# Minibinder side-chain swaps against a Streptomyces DUF2267 protein

A tryptophan on one of the target's helices lay at the center of this binding site, offering its broad indole ring to the binder. The target was a DUF2267 domain-containing protein from Streptomyces, possibly a single domain of it, and the binder was a helical 66-residue miniprotein. All structures and outcomes here came from computation, and none was measured in an experiment.

Target sequence: MTVTTVTTTQDRATATTPGAGVDADGWPALIDAVRDAGQYPTRAEAERITRIVLSALGGHVTGEERVDLARALPAEAARVIASQIPATRPLTAAEFVDSVAARIEGATPATARWDVSSVLSVLPPRVGKDLVNRILAELPPGYALLFGLPELTRAA

Starting binder sequence: DEFEKFEIIRAMLQKAGKDIESLEELIEFLEKLLDSVDDDEPEFYEFLRKLIKRLKKRLEEMKAEQ

Here is the predicted structure of the unmutated complex.
């Protein structure tokens, strides 16, 4: 839900009347959302999974969408994404999941898919569906479900 | 096909209440689902097994906070 706050936690909000409630220190809240989505036992595990998946995502988002994504996320998430070398060609959704699985000890394709979607599915309400749809337009079919969206027929 | 199974499970997790009773009911349902998984779906079986283990650990933590 976009922020409906009538107040901010800052004093006079002289520099803090932003629109959508994006802030630089939303990283803990993002990790908590991932922990809930993936049912991770600890915040530390949720953070590790989040970093791996965002790092993989950073290799697949280019152009204006990459800038917009980094701007809409907490600073730490933006830094993880921005530090990645963009791929020349995006992986299929299955290859993307496999690439994440390779970075998680003991992962199977099924558990890696769960981990991927546990991170990506918290993004649309945070960065806006419009941006996610623009990202999906540049990706092969299958990524919409990883973002928790019902569009099964979206083509790249 | 596999996507539908994950979508259903995630929707159930999102819909479930955060209280102990709701989590116990969810775990019970998932254990029954695990028992019904076909022998030719070993990856889905292992996924469910790990998910149930995570949920049980979370349940224990919630009970310890009581």
């Amino acid at each position: 839900m976009t922020v409906t706050t009538v107040t901010t936690t800052q004093d006079r909000a002289t520099a803090t009347t932003p629109g959508a409630g994006v802030d630089a220190d939303g990283w803990p809240a993002l990790i908590d959302a991932v922990r809930d989505a993936g049912q991770y036992p600890t915040r530390a595990e949720a953070e590790r999974i989040t970093r791996i998946v965002l790092s993989a995502l950073g290799g697949h988002v280019t152009g204006e969408e990459r800038v917009d994504l980094a701007r809409a996320l907490p600073a730490e998430a933006a830094r993880v994404i921005a530090s990645q070398i963009p791929a020349t060609r995006p992986l299929t959704a299955a290859e993307f999941v496999d690439s994440v699985a390779a970075r998680i000890e003991g992962a199977t394709p099924a558990t890696a898919r769960w981990d991927v979607s546990s991170v990506l599915s918290v993004l649309p309400p945070r960065v806006g569906k419009d941006l996610v749809n623009r990202i999906l337009a540049e990706l092969p079919p299958g990524y919409a479900l990883l973002f928790g969206l019902p569009e099964l027929t979206r083509a790249a | 096909d596999e996507f539908e199974k994950f979508e259903i499970i995630r929707a159930m997790l999102q819909k479930a209440g955060k209280d102990i009773e709701s989590l116990e009911e969810l775990i019970e349902f998932l254990e029954k689902l695990l028992d019904s998984v076909d022998d030719d779906e070993p990856e889905f079986y292992e996924f469910l097994r790990k998910l149930i283990k995570r949920l049980k650990k979370r349940l224990e933590e919630m009970k310890a906070e009581q």

The tryptophan was W114. In the starting model, I9, R10 and L13 from binder helix 1 and F47 and L51 from helix 3 surrounded it. To one side, binder F3 rested on target R113 and L145. To the other, binder R54 and R58 met the target's D36–P41 stretch. Each trial was built on the best design so far, called the current lead, and compared with it.

## Trial 1: E7I and E43I

Together, E7I and E43I were predicted to leave binding about the same. In helix 1, E7 had only grazed target L145, and the nonpolar isoleucine packed against it. In helix 3, E43 had brushed target P109 and A110, while I43 brushed only A110. The modest added packing brought no net gain, and neither swap was kept.

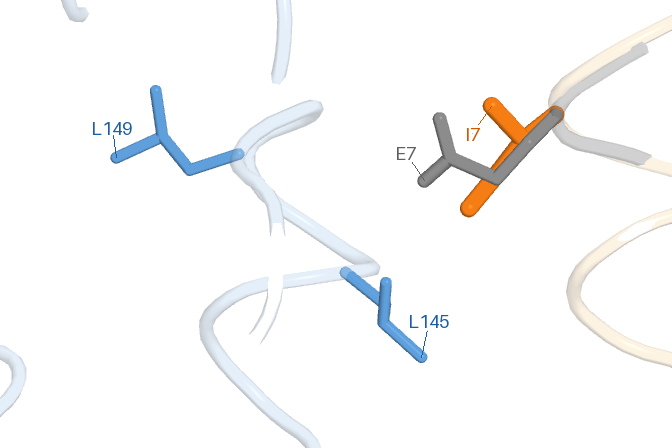
E7I near target L145 and L149, with the old side chain in gray, the new one in orange and target residues in blue. These views use one predicted model apiece and draw its polar contacts as dashes; some don't hold up in repeat predictions, and the text doesn't count them.

## Trial 2: E7D

E7D was computed to be essentially neutral. Aspartate keeps the negative charge on a shorter side chain, but the variant could not be placed reliably, so its contacts were unknown. The glutamate's faint touch on target L145 had probably contributed little. The starting design remained the current lead.

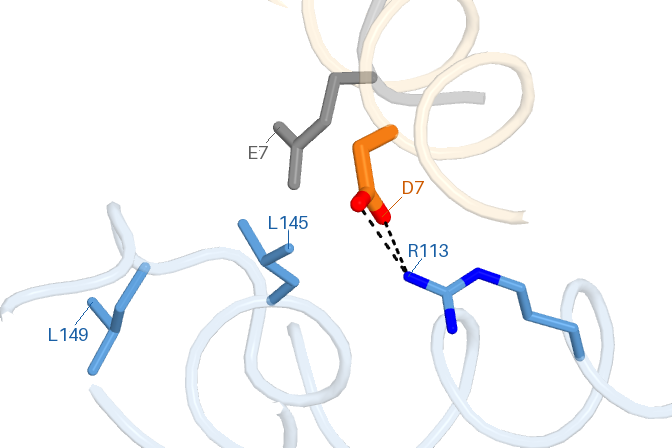
E7D with target R113, L145 and L149.

## Trial 3: R54L

R54L was predicted to impair binding. From helix 3, the arginine had hydrogen-bonded to the backbone of target G38, lain against Y40 and P41, and formed a salt bridge with D115. The variant's binding mode was uncertain, but leucine can make neither polar interaction, which may explain the loss. R54 stayed.

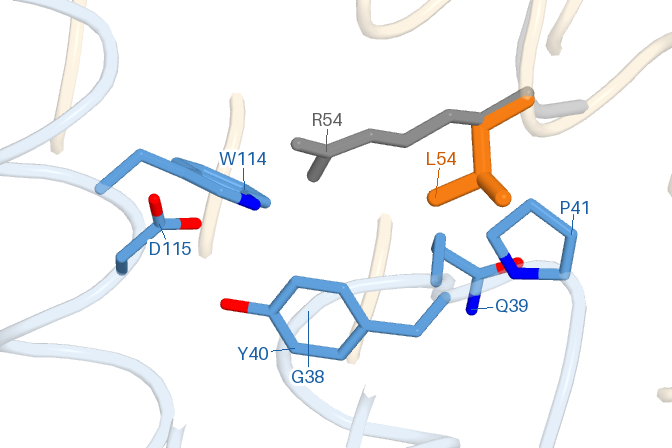
R54L laid onto the earlier design's pose, with target G38, Q39, Y40, P41, W114 and D115.

## Trial 4: E43Q and F47Y

The combination of E43Q and F47Y was computed to be unfavorable. Both sit in helix 3, where E43 had been peripheral and F47 had packed against target A110, T111 and W114. No dependable pose emerged. A hydroxyl added to a well-packed ring could be costly without a hydrogen-bond partner, though the two swaps were not separated. Both were dropped.

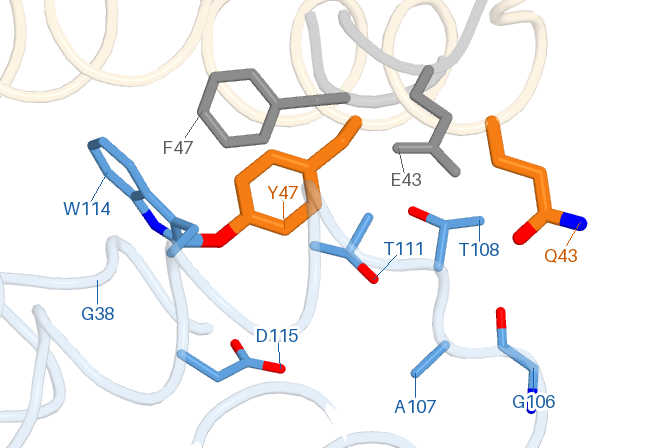
F47Y and E43Q with nearby target residues, including T108, T111, W114 and D115.

## Trial 5: F47Y and R49E

Pairing F47Y with R49E was predicted to impair binding, and the pose was again uncertain. R49, also in helix 3, had made no lasting contact with the target. Tyrosine at 47 was common to this trial and the previous one, making it the likelier cause, although reversing the charge at 49 could have mattered too. The current lead was unchanged.

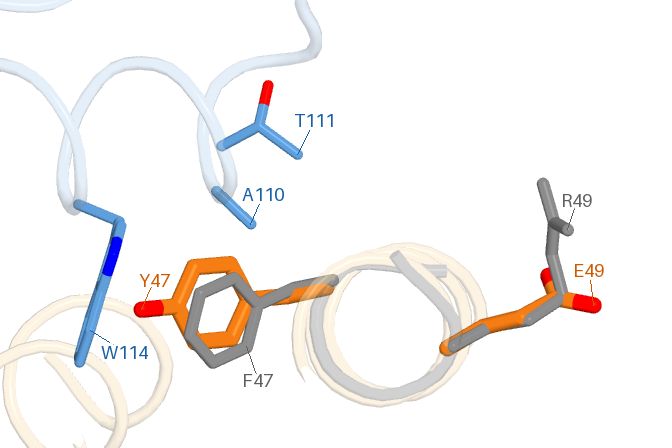
F47Y and R49E laid onto the earlier design's pose, with target A110, T111 and W114.

## Trial 6: E7Y

E7Y was predicted to improve binding greatly. Where glutamate had just reached target L145, tyrosine packed against it and extended to loop residues G148, L149 and P150. Elsewhere, binder F3 gained contact with target A93, and binder R54 lost contact with P41. The large ring seemed to cover a nonpolar patch that the smaller isoleucine had reached only in part. This variant became the current lead.

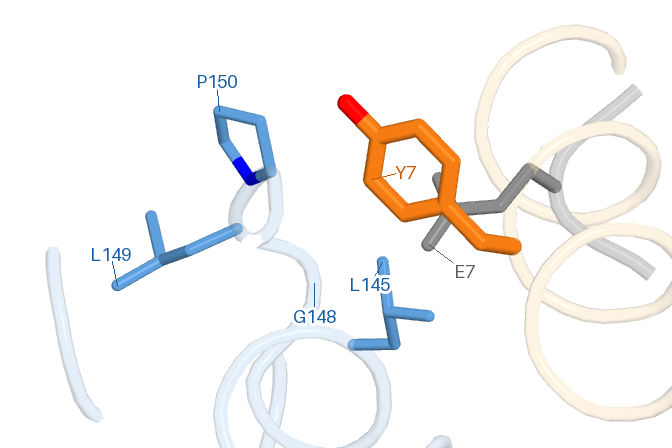
E7Y with target L145, G148, L149 and P150.

## Trial 7: R10Y

R10Y was computed to be strongly unfavorable. From helix 1, R10 had packed on target W114, S117 and S118, hydrogen-bonding to both serines and to the backbones of A37 and W114. The variant gave no trustworthy pose, leaving the cause unresolved. One possibility was that a rigid ring extended by a hydroxyl was too long for this space. The swap was discarded.

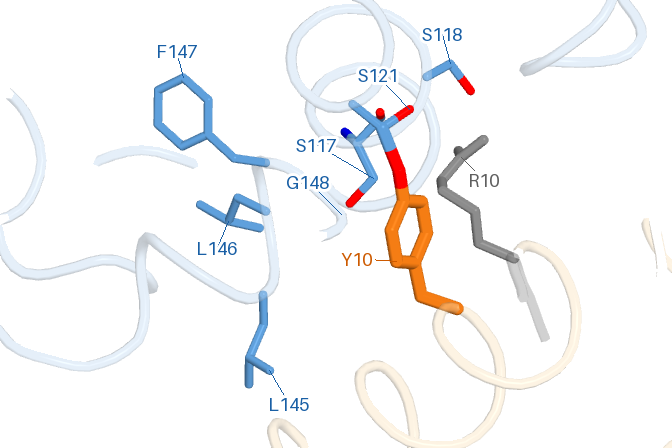
R10Y with target S117, S118, S121 and L145 through G148.

## Trial 8: Y7Q

With Y7Q, binding was predicted to be impaired. Glutamine only skimmed target L145 and L149, giving up the tyrosine's packing along the loop. Binder F3 also lost target A93 and binder F6 lost A110, while binder R58 gained a hydrogen bond to Q39. This suggested that the ring, more than removal of the original charge, had made Y7 useful. Y7 was retained.

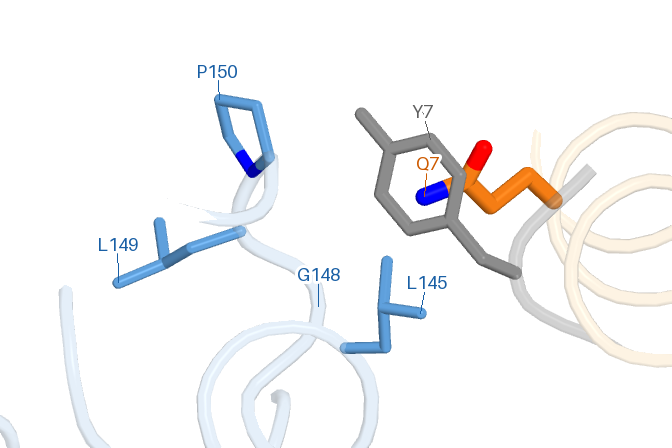
Y7Q with target L145, G148, L149 and P150.

## Trial 9: Y7V and R54K

Y7V and R54K together were computed to be highly unfavorable. In the current lead, Y7 covered the target's L145–P150 patch, while R54 bonded to the G38 backbone, packed on Q39 and Y40, and paired with target E45. The new contacts could not be established. Valine is much smaller than tyrosine, and lysine offers fewer hydrogen-bond donors than arginine, so either could have contributed. Neither was carried forward.

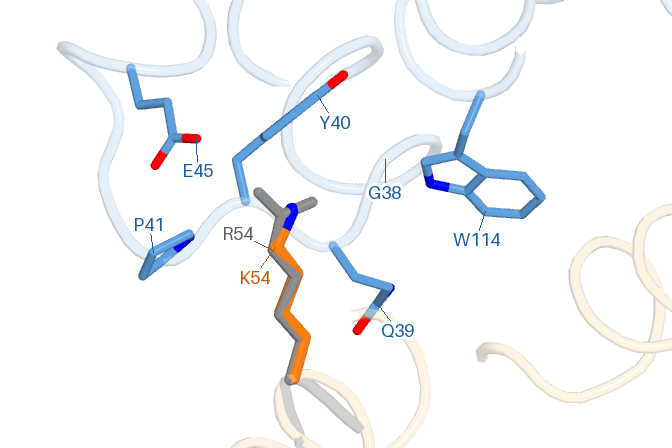
R54K laid onto the earlier design's pose, with target G38 through P41, E45 and W114.

## Trial 10: R10H and Q14R

A large improvement in binding was predicted for R10H with Q14R. Histidine kept the arginine's packing on target W114, S117 and S118 and its hydrogen bonds to the serines and the A37 backbone, losing only the bond to the W114 backbone. Farther along helix 1, Q14 had grazed target S121, and R14 grazed G148 as well. A compact ring may have fitted position 10 better, but these contacts hardly explained so large a gain, and neither swap was tested alone. Both entered the current lead.

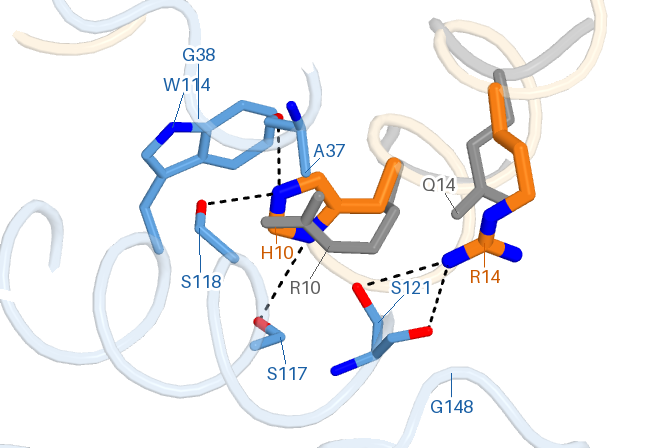
R10H and Q14R with target A37, G38, W114, S117, S118, S121 and G148.

## Trial 11: L13V

L13V was computed to be unfavorable. Leucine in helix 1 had spanned target Q39 and W114, whereas the shorter valine reached only Q39. Binder R54 regained a hydrogen bond to the target's G38 backbone, but this apparently did not make up for the lost tryptophan contact. Valine's lower helix propensity may have added to the cost. L13 stayed.

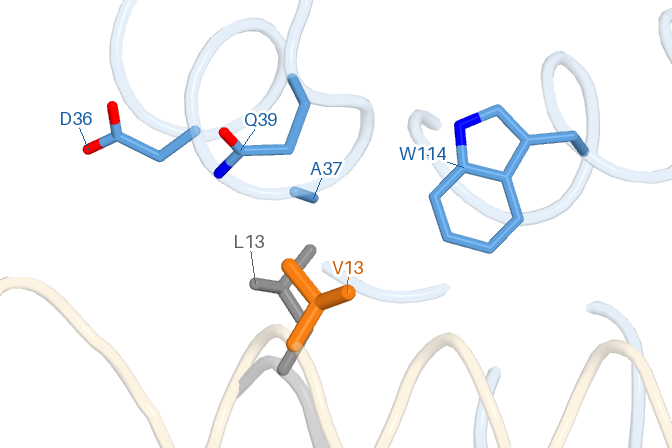
L13V with target D36, A37, Q39 and W114.

## Trial 12: F6L and R58S

F6L plus R58S was predicted to impair binding severely. In helix 1, F6 had packed on target A110, R113 and W114, and leucine no longer reached A110. In helix 3, serine preserved R58's hydrogen bond to target Q39 but removed a positive charge near D36. Binder F3 lost target A94, while binder E2 gained R113. Thinner aromatic packing was a plausible cause, though the blame could not be divided. Both swaps were set aside.

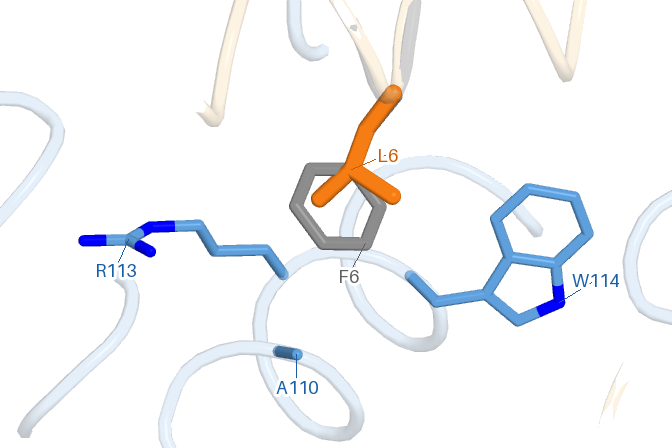
F6L with target A110, R113 and W114.

## Trial 13: F3E and E4L

The swaps F3E and E4L, early in helix 1, were computed to be very unfavorable. F3 had nestled among target A93, A94, V97, R113, L145 and L146, with its backbone hydrogen-bonded to R113. Glutamate retained only R113, now through packing and a salt bridge. L4 lost even the light touch that E4 had made on target L145. The ion pair seemed a poor substitute for a filled hydrophobic pocket, and the current lead stood.

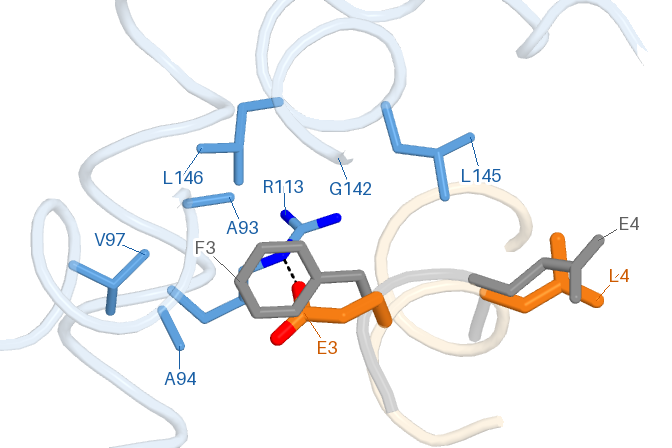
F3E and E4L with target A93, A94, V97, R113, G142, L145 and L146.

## Trial 14: L13F and R54E

Predicted binding was greatly impaired by L13F with R54E. L13 had packed on target Q39 and W114, and R54 now lay on Q39, close to the like-charged target R35. Glutamate might in principle relieve that repulsion, but no reliable pose showed this. Phenylalanine may have crowded position 13, or an acid at 54 may have been unwelcome near target E45 and D115. Neither swap was adopted.

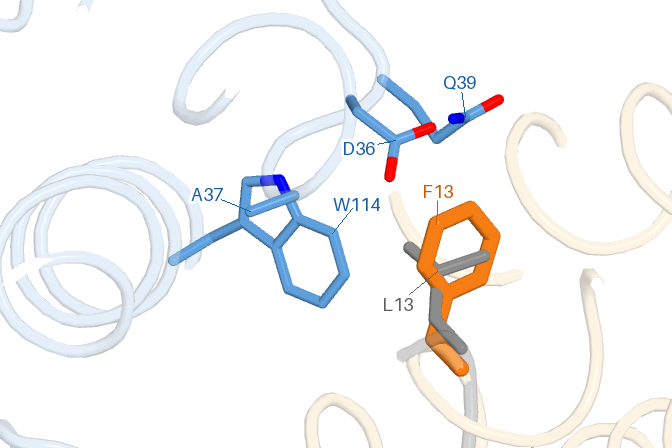
L13F with target D36, A37, Q39 and W114.

## Trial 15: I8A

I8A was computed to be unfavorable. Neither isoleucine nor alanine at this helix 1 position touched the target consistently, so interface contacts did not explain the result. I8 may have supported the binder's own fold, and it was kept.

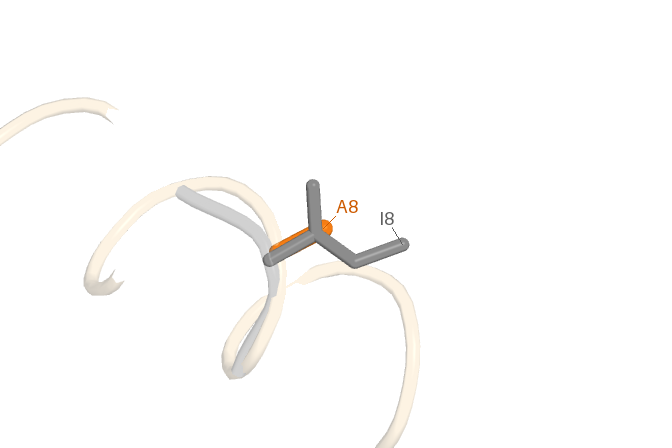
I8A, with no target residue near enough to be drawn.

## Trial 16: H10F and L51K

H10F together with L51K was predicted to improve binding. Phenylalanine kept the packing on target W114, S117 and S118 but gave up the histidine's hydrogen bonds. In helix 3, lysine preserved the leucine's packing on target Q39 and W114 and added hydrogen bonds to the G38 and Q39 backbones. Binder Y7 regained target P150 and binder F44 picked up A110 and T111, while L13 lost Q39.

Lysine's hydrocarbon stem and charged tip seemed suited to a tryptophan beside exposed backbone, although neither swap could be credited alone. The result also argued that lost hydrogen bonds alone did not account for R10Y. Both swaps were kept.

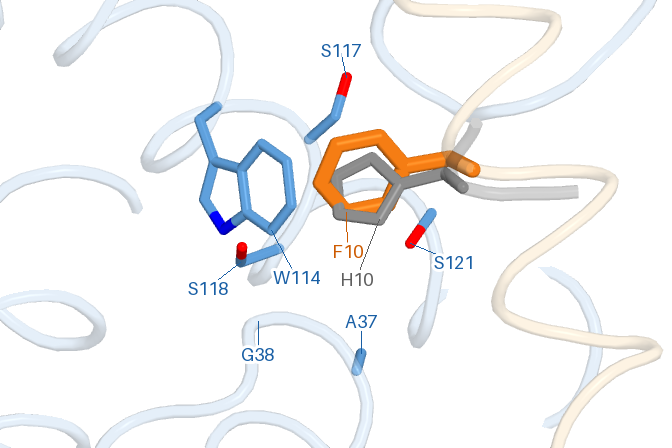
H10F with target A37, G38, W114, S117, S118 and S121.

## The resulting design

The trial 16 variant was the best overall, differing from the start by E7Y, R10F, Q14R and L51K. Its interface was modelled with confidence, and it was predicted to bind far better than the starting design.

Final binder sequence: DEFEKFYIIFAMLRKAGKDIESLEELIEFLEKLLDSVDDDEPEFYEFLRKKIKRLKKRLEEMKAEQ

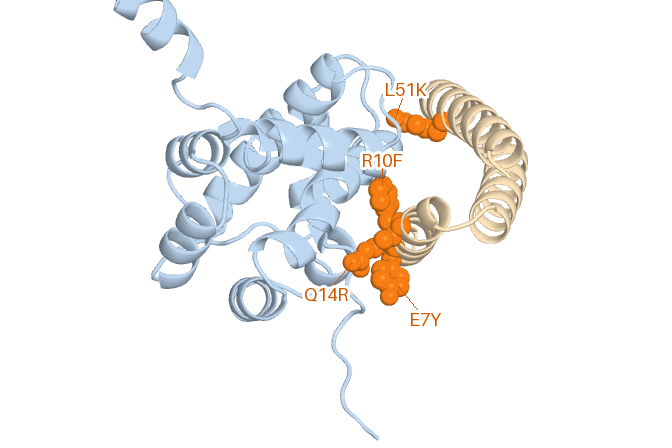
The whole final complex, with the target in pale blue, the binder in pale orange and side chains that differ from the start as orange spheres.

## What the target wants from a binder

The predictions favored enclosing target W114 with binder F6, I9, F10, L13, F47 and the stem of K51. They also favored aromatic rings on the neighboring surfaces: phenylalanine at binder position 3 for the pocket between target A93, R113 and L146, and tyrosine at 7 for the L145–P150 patch. The tyrosine was the clearest gain from a single swap.

At binder position 10, histidine and phenylalanine each appeared in an improved pair, the former alongside the peripheral R14. Along the target's D36–P41 stretch, the best model used long, basic binder side chains: K51 for backbone hydrogen bonds, R54 for packing and R58 for a salt bridge with D36.

The predictions argued against tyrosine at binder position 10, smaller side chains at 7, 8 or 13, and leucine at 54. More tentatively, since these came only in pairs, they disfavored an acid at 3, leucine at 6, phenylalanine at 13, tyrosine at 47, lysine or glutamate at 54, and serine at 58.